# Fitting a minibinder to a carrier domain

The starting design is a 63-residue helical minibinder that lays its second and third helices against its target, a carrier domain-containing protein from Actinomycetes.

Target sequence: MNERVSEPVSLRVSAEQAEADIADVLFAEVADLDGQADLRDQGMDSVRVMELVERWRSAGVENLDYPALAEDQRLTRWLAVLAELQSPTDGADVPTG

Starting design: MNDYEEAEKLMKEVYELFKKLSDDKEAKWIKKDMEEEIQEMEDIEELIRYLKITIRYFKRRLK

Backbone model:
Amino acid sequence: MNERVSEPVSLRVSAEQAEADIADVLFAEVADLDGQADLRDQGMDSVRVMELVERWRSAGVENLDYPALAEDQRLTRWLAVLAELQSPTDGADVPTG
Amino acid sequence: MNDYEEAEKLMKEVYELFKKLSDDKEAKWIKKDMEEEIQEMEDIEELIRYLKITIRYFKRRLK
């Protein structure tokens, strides 16, 4: 075992965890999620989205809000949103020039 | 036991929260989704659960 240091884990909610959470609120299996399909076709609704937002905020993704998920409810989109919000350089006012 | 009265109380509470957050983009989006989704609800217990989740969500926004 010689994995001394590669990088600290920067993701509070990994893609695998997010898929599990989504399947959980839908009472489904992760294998049954279609990454390109609208999750509403699989039973997603506004309160389940609100529960996921709260769950993921509690896990450390504090900048997540309901519109970020509601505007495009595809699994692959939600994974991208979570990855973006968990960037190590959160909240910088970057483009001043 | 009186689910109808509980639902009325919760509905009033959620609309008071919408009023406080009337300029908030998240609250406006959730209000629209709620109004569409509750029109299709047939079960008072489902409605009560929905309203409780919505109220809890907004209370985090206020404090």

All structures and binding outcomes here are computed predictions, not laboratory measurements.

On binder helix 2, E26, W29, I30 and D33 gather around the target's Y66, while the binder's E37 reaches target D45 and S46. On helix 3, binder Y50, I53, T54 and Y57 cover the target helix bearing V47 and M50, and binder R56 forms a salt bridge with target E54.

Every substitution is made in the binder, and each round is built on and compared with the running best, initially the starting design.

## Round 1: What does I30->R/Y57->M do?

Prediction: The pair is strongly disfavored by the calculation.

Binder I30 and Y57 originally meet target M50 from different helices, and the variant has no reliable placement. Putting a charge on that greasy patch could be responsible, as could removing an aromatic ring.

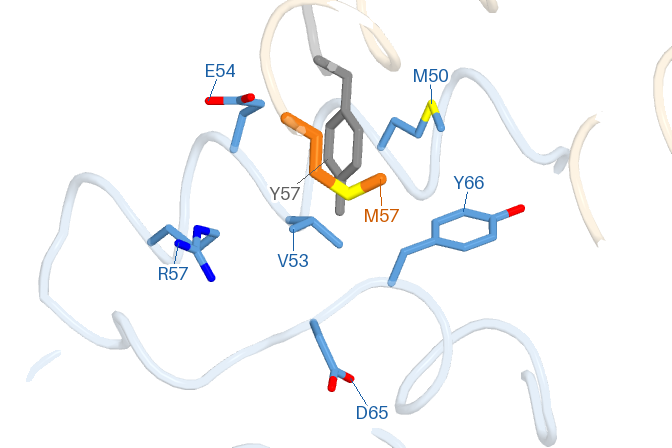
Y57->M, with the old side chain in gray, the new one in orange, and target residues including M50, V53, E54 and Y66 in blue. Dashes in these pictures mark polar contacts in a single prediction; the text follows the consensus of the predictions, so the two can differ.

## Round 2: How does D33->P/Y57->L fare?

Prediction: These substitutions are predicted to impair binding.

Both positions give up hydrogen bonding to target Y66, although the leucine still rests against target V47, M50 and E54. Binder E26 also shifts from target Y66 and P67 to M50. Proline may distort helix 2, but its effect cannot be separated from the leucine's.

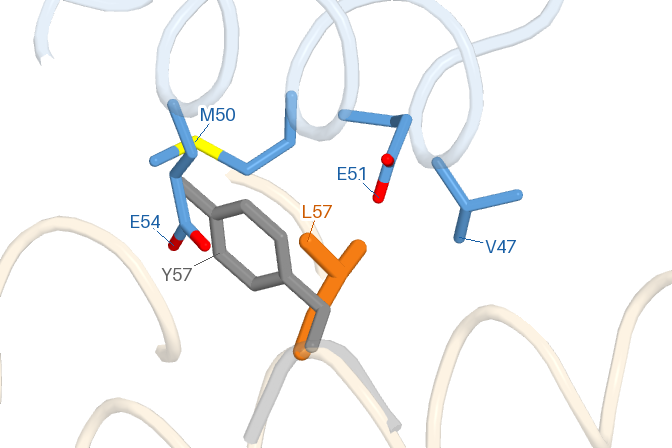
Y57->L near target V47, M50, E51 and E54, with the old binder laid onto the new pose.

## Round 3: What comes of E26->D?

Prediction: Computed binding is essentially unchanged, and the substitution is not kept.

The shorter acid on helix 2 preserves the hydrogen bond to the backbone of target Y66. It gains a salt bridge with target R57, but leaves target P67 and sits near the negative D65. These effects may cancel.

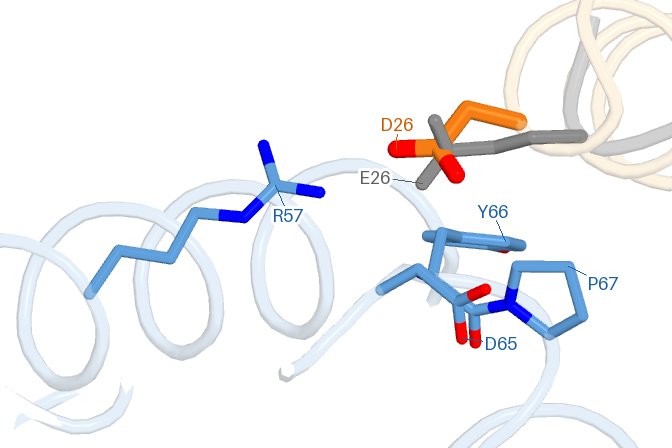
E26->D beside target R57, D65, Y66 and P67.

## Round 4: What about E26->K?

Prediction: The calculation strongly disfavors this substitution.

The original glutamate can accept a hydrogen bond from the backbone of target Y66. Lysine cannot, and it brings positive charge toward target R57, which may be why no dependable pose emerges. Together with round 3, this suggests that the site prefers an acid.

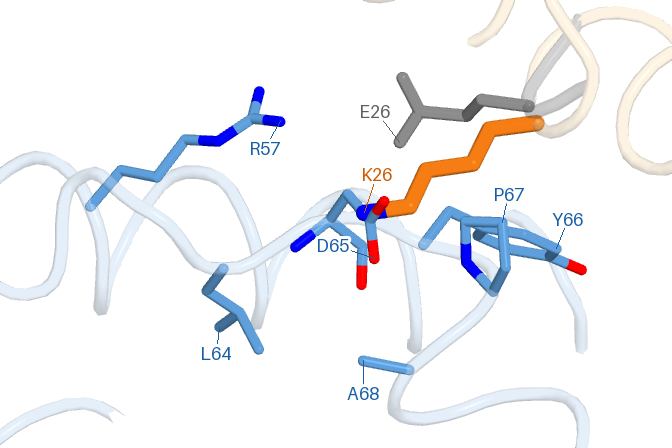
E26->K laid onto the earlier pose, near target R57, D65, Y66 and P67.

## Round 5: What happens with I30->W?

Prediction: Tryptophan here is predicted to impair binding severely.

The isoleucine on helix 2 nestles against target M50 and Y66, whereas the variant cannot be placed with confidence. Both side chains are hydrophobic, so the likely problem is too much bulk for the space.

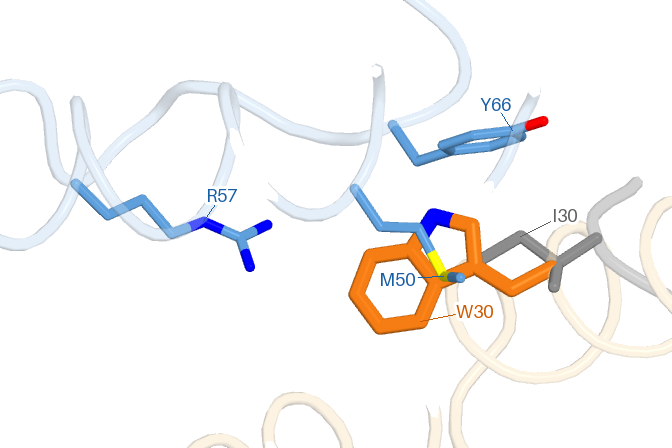
I30->W among target M50, R57 and Y66.

## Round 6: How does E26->W/Y57->W compare?

Prediction: It is heavily disfavored by the calculation.

Binder E26 and Y57 each hydrogen-bond to the backbone of target Y66, and with tryptophans in their place the binder's position becomes uncertain. Lost polar contacts and crowding are both plausible causes.

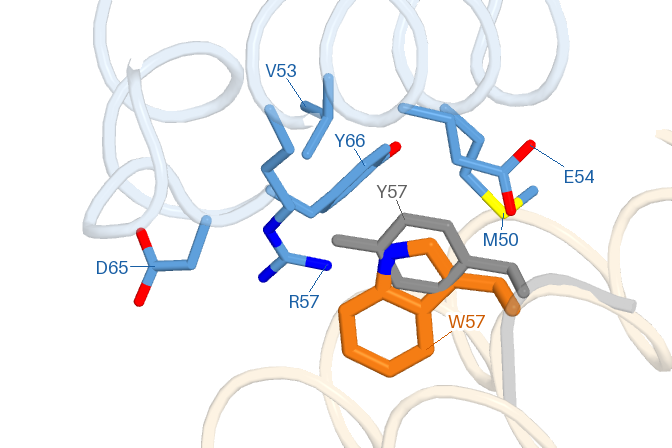
Y57->W laid onto the earlier pose, beside target M50, V53, E54 and Y66.

## Round 7: What is the effect of R49->K?

Prediction: The calculation is indifferent, so the running best stands.

On helix 3, R49 only grazes target E51, and lysine makes no lasting contact. Binder D33 picks up packing against target Y66. Little change makes sense for a swap that preserves charge at the rim of the interface.

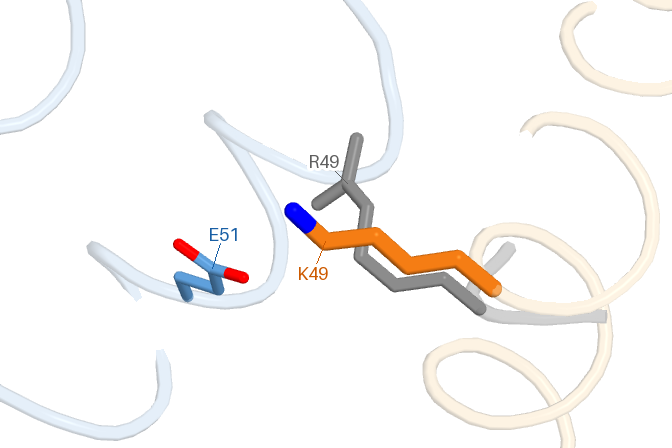
R49->K near target E51.

## Round 8: Where does R49->N/Y50->W lead?

Prediction: Modelled binding stays about level, and neither substitution is carried forward.

Binder N49 has no steady partner. Next door on helix 3, tryptophan loses the tyrosine's hydrogen bond to target S46, but still covers V47 and adds D45. Binder I53 slips off target E51. An aromatic face over target V47 may be enough at position 50.

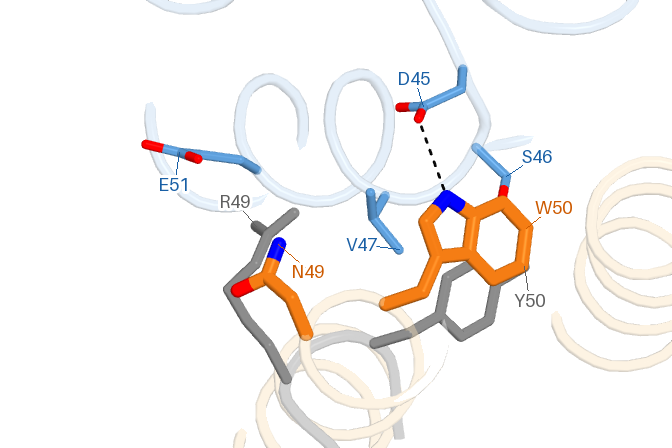
R49->N/Y50->W with target D45, S46, V47 and E51.

## Round 9: What follows from E26->K/Y57->V?

Prediction: Together they are predicted to impair binding greatly.

Neither new side chain is suited to reproducing the original hydrogen bonding to target Y66, and no trustworthy pose results. E26->K has a similar outcome alone, so this says little about valine.

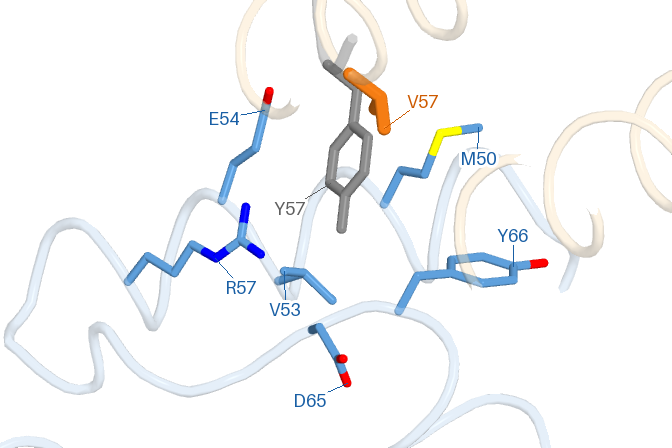
Y57->V laid onto the earlier pose, near target M50, V53, E54 and Y66.

## Round 10: How does D33->W turn out?

Prediction: The substitution is disfavored by the calculation.

Tryptophan on helix 2 leans against target R40 and Y66, but the aspartate's hydrogen bond to Y66 disappears, as does binder I53's contact with target E51. The added packing apparently fails to make up for a well-placed polar group.

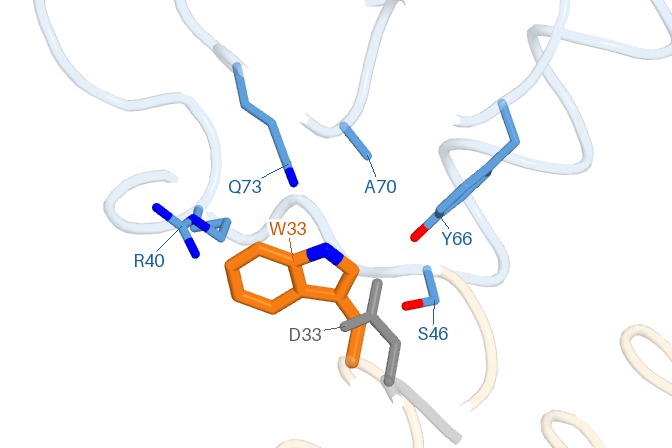
D33->W amid target R40, S46, Y66, A70 and Q73.

## Round 11: What does W29->V/E37->L do?

Prediction: This pair is predicted to impair binding.

Binder W29 spans target Y66, P67, A70 and E71, while valine reaches only Y66. Farther along helix 2, leucine still touches target D45 but cannot hydrogen-bond to S46. Either loss could outweigh the gains elsewhere, which include a hydrogen bond from binder Y57 to target R57.

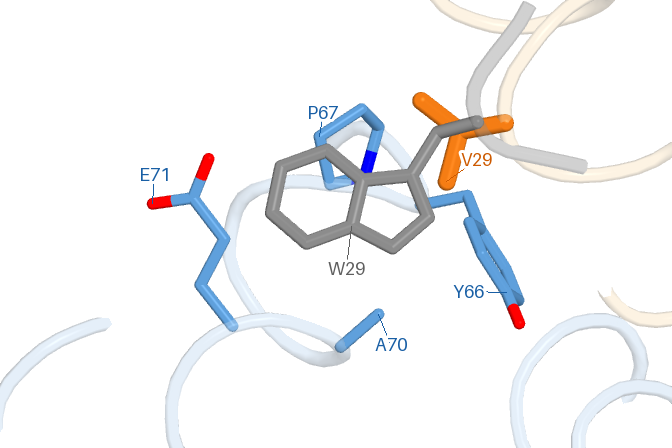
W29->V against target Y66, P67, A70 and E71.

## Round 12: What about I30->V/T54->R?

Prediction: The calculation disfavors the combination by a wide margin.

Binder I30 and T54 both lie against target M50, and the variant finds no convincing pose. Valine may leave a gap, or the long, charged arginine may fit poorly against methionine.

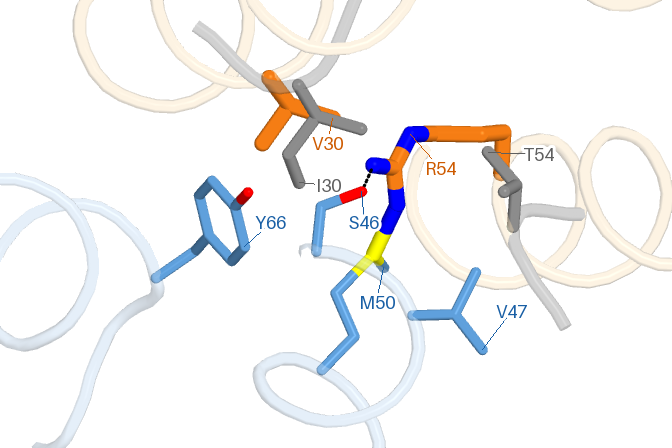
I30->V/T54->R around target S46, V47, M50 and Y66.

## Round 13: How does D33->T/R56->N fare?

Prediction: These changes are disfavored by the calculation.

Threonine merely brushes target S46 and Y66, without the aspartate's hydrogen bond. On helix 3, asparagine gives up the salt bridge to target E54. Binder E37 also loses its bond to the backbone of target S46, so the cost may be spread across the polar contacts.

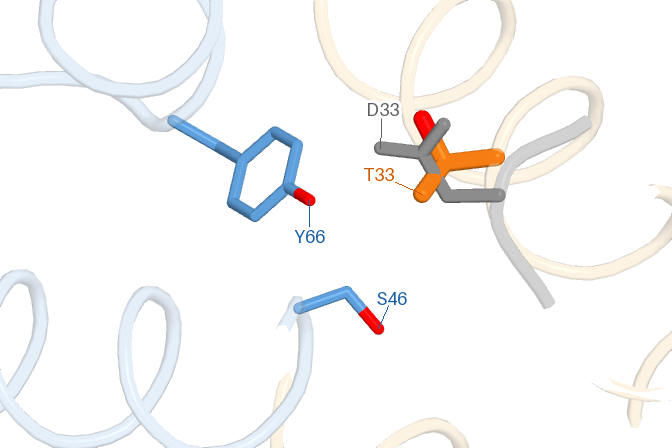
D33->T beside target S46 and Y66.

## Round 14: What happens with Y57->A?

Prediction: Alanine is predicted to impair binding sharply.

The tyrosine lies across target M50, V53 and E54 and hydrogen-bonds to the Y66 backbone. With only a methyl group left, the binder has no reliable placement. This round isolates position 57 and suggests that its side chain anchors helix 3.

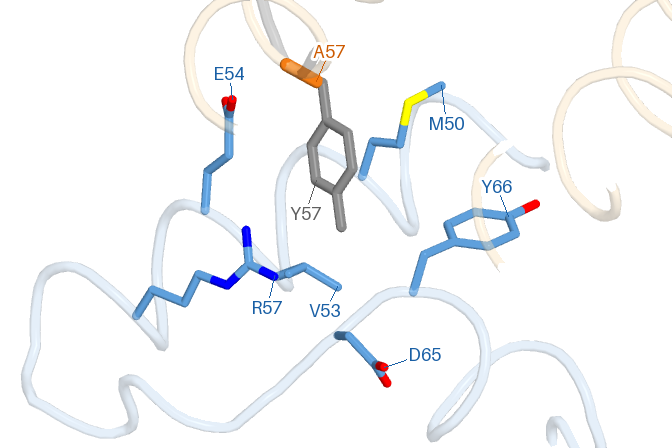
Y57->A laid onto the earlier pose, facing target M50, V53, E54 and Y66.

## Round 15: What comes of E26->R/E37->Q?

Prediction: The variant is strongly disfavored by the calculation.

The original acids tie helix 2 to target Y66 and S46, and without them the pose is uncertain. Arginine repeats the charge reversal of round 4, making it a likely cause, though glutamine may contribute.

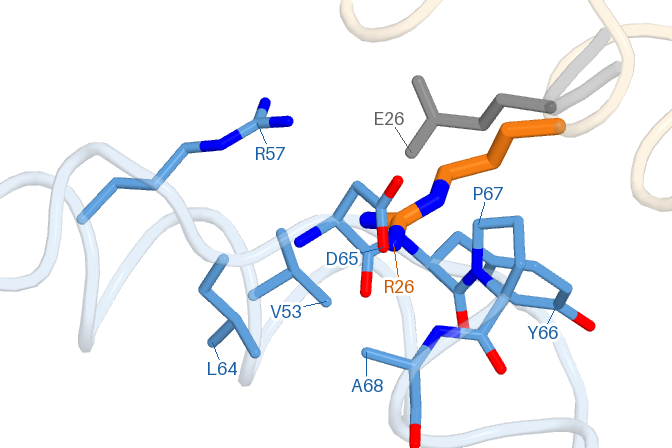
E26->R laid onto the earlier pose, near target R57, D65, Y66 and P67.

## Round 16: What is the effect of K25->Y?

Prediction: Tyrosine is predicted to improve binding, and this design becomes the running best.

The lysine on helix 2 makes no steady contact, whereas tyrosine settles against target P67. Binder D33 also gains packing with target Y66. Aromatic rings pair well with proline, so the gain plausibly comes from widening the interface while leaving its core intact.

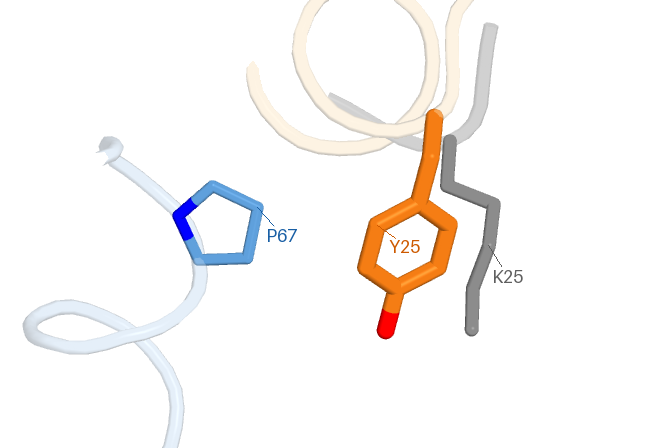
K25->Y next to target P67.

## Round 17: How does D33->H/K63->Q compare?

Prediction: The pair is favored by the calculation and joins Y25 in the running best.

Like the aspartate, histidine hydrogen-bonds to target Y66 and rests against it, while binder Y25 gains a hydrogen bond to target E71. Position 63, in the binder's tail, has no stable target contact before or after. Histidine, a polar ring that keeps the bond lost in rounds 2, 10 and 13, seems the likelier contributor, but neither substitution is tested alone.

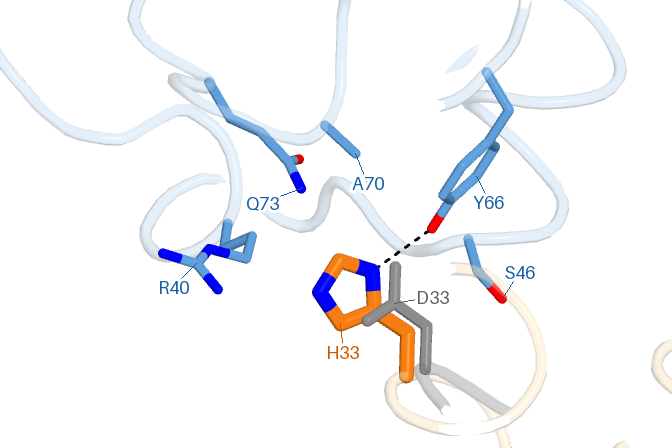
D33->H among target R40, S46, Y66, A70 and Q73.

## Round 18: Where does E37->D lead?

Prediction: It is predicted to impair binding severely, so E37 stays.

Aspartate still hydrogen-bonds to the side chain and backbone of target S46, and avoids the close approach to negative D45. However, it no longer packs against either residue. The glutamate's extra reach may matter, though these contacts do not fully explain so large a drop.

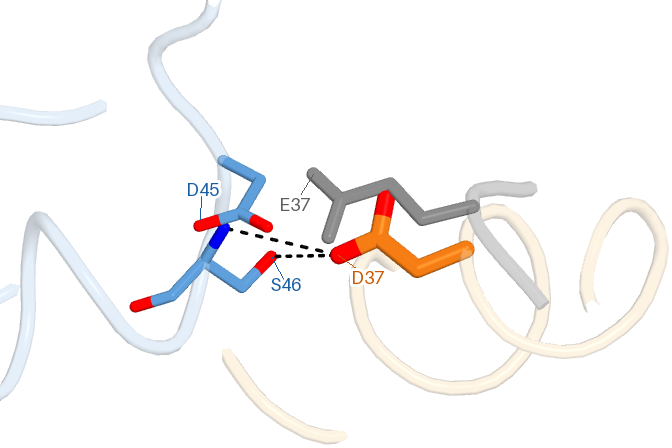
E37->D beside target D45 and S46.

## The resulting design

The overall best comes from round 17 and carries K25->Y/D33->H/K63->Q. The calculation favors it far above the start, and its predicted interface is confident.

Final design: MNDYEEAEKLMKEVYELFKKLSDDYEAKWIKKHMEEEIQEMEDIEELIRYLKITIRYFKRRLQ

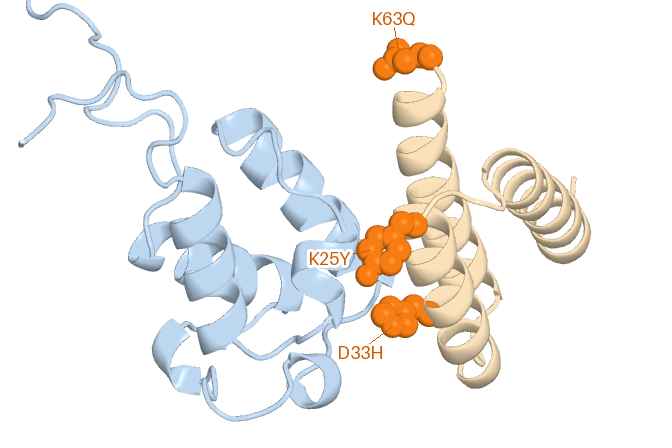
The whole final complex, with the target in pale blue, the binder in pale orange and the side chains changed by K25->Y/D33->H/K63->Q as orange spheres.

## What this target wants from a binder

The predictions favor a binder that surrounds target Y66 and P67 and covers target V47 and M50. On binder helix 2, that means tyrosine at 25, an acid at 26 and a compact hydrophobic residue such as isoleucine at 30. Position 33 does best with a side chain that hydrogen-bonds to target Y66, as histidine and aspartate do, and position 37 with glutamate reaching target S46. The broad ring of binder W29 also looks useful, though it is never changed alone.

On binder helix 3, the predictions favor keeping Y57, whose packing persists in the final design even though its hydrogen bond does not. Binder I53 and T54 complete that surface, and an arginine pairs with target E54 (R56 at the start, R60 at the end). Position 49 is tolerant, and 50 appears to accept tyrosine or tryptophan.

The clearest things to avoid in the binder are positive charge at 26, great bulk at 30, a shortened acid at 37 and a tiny side chain at 57. Trading the hydrogen bond at 33 for bulk carries a smaller predicted cost.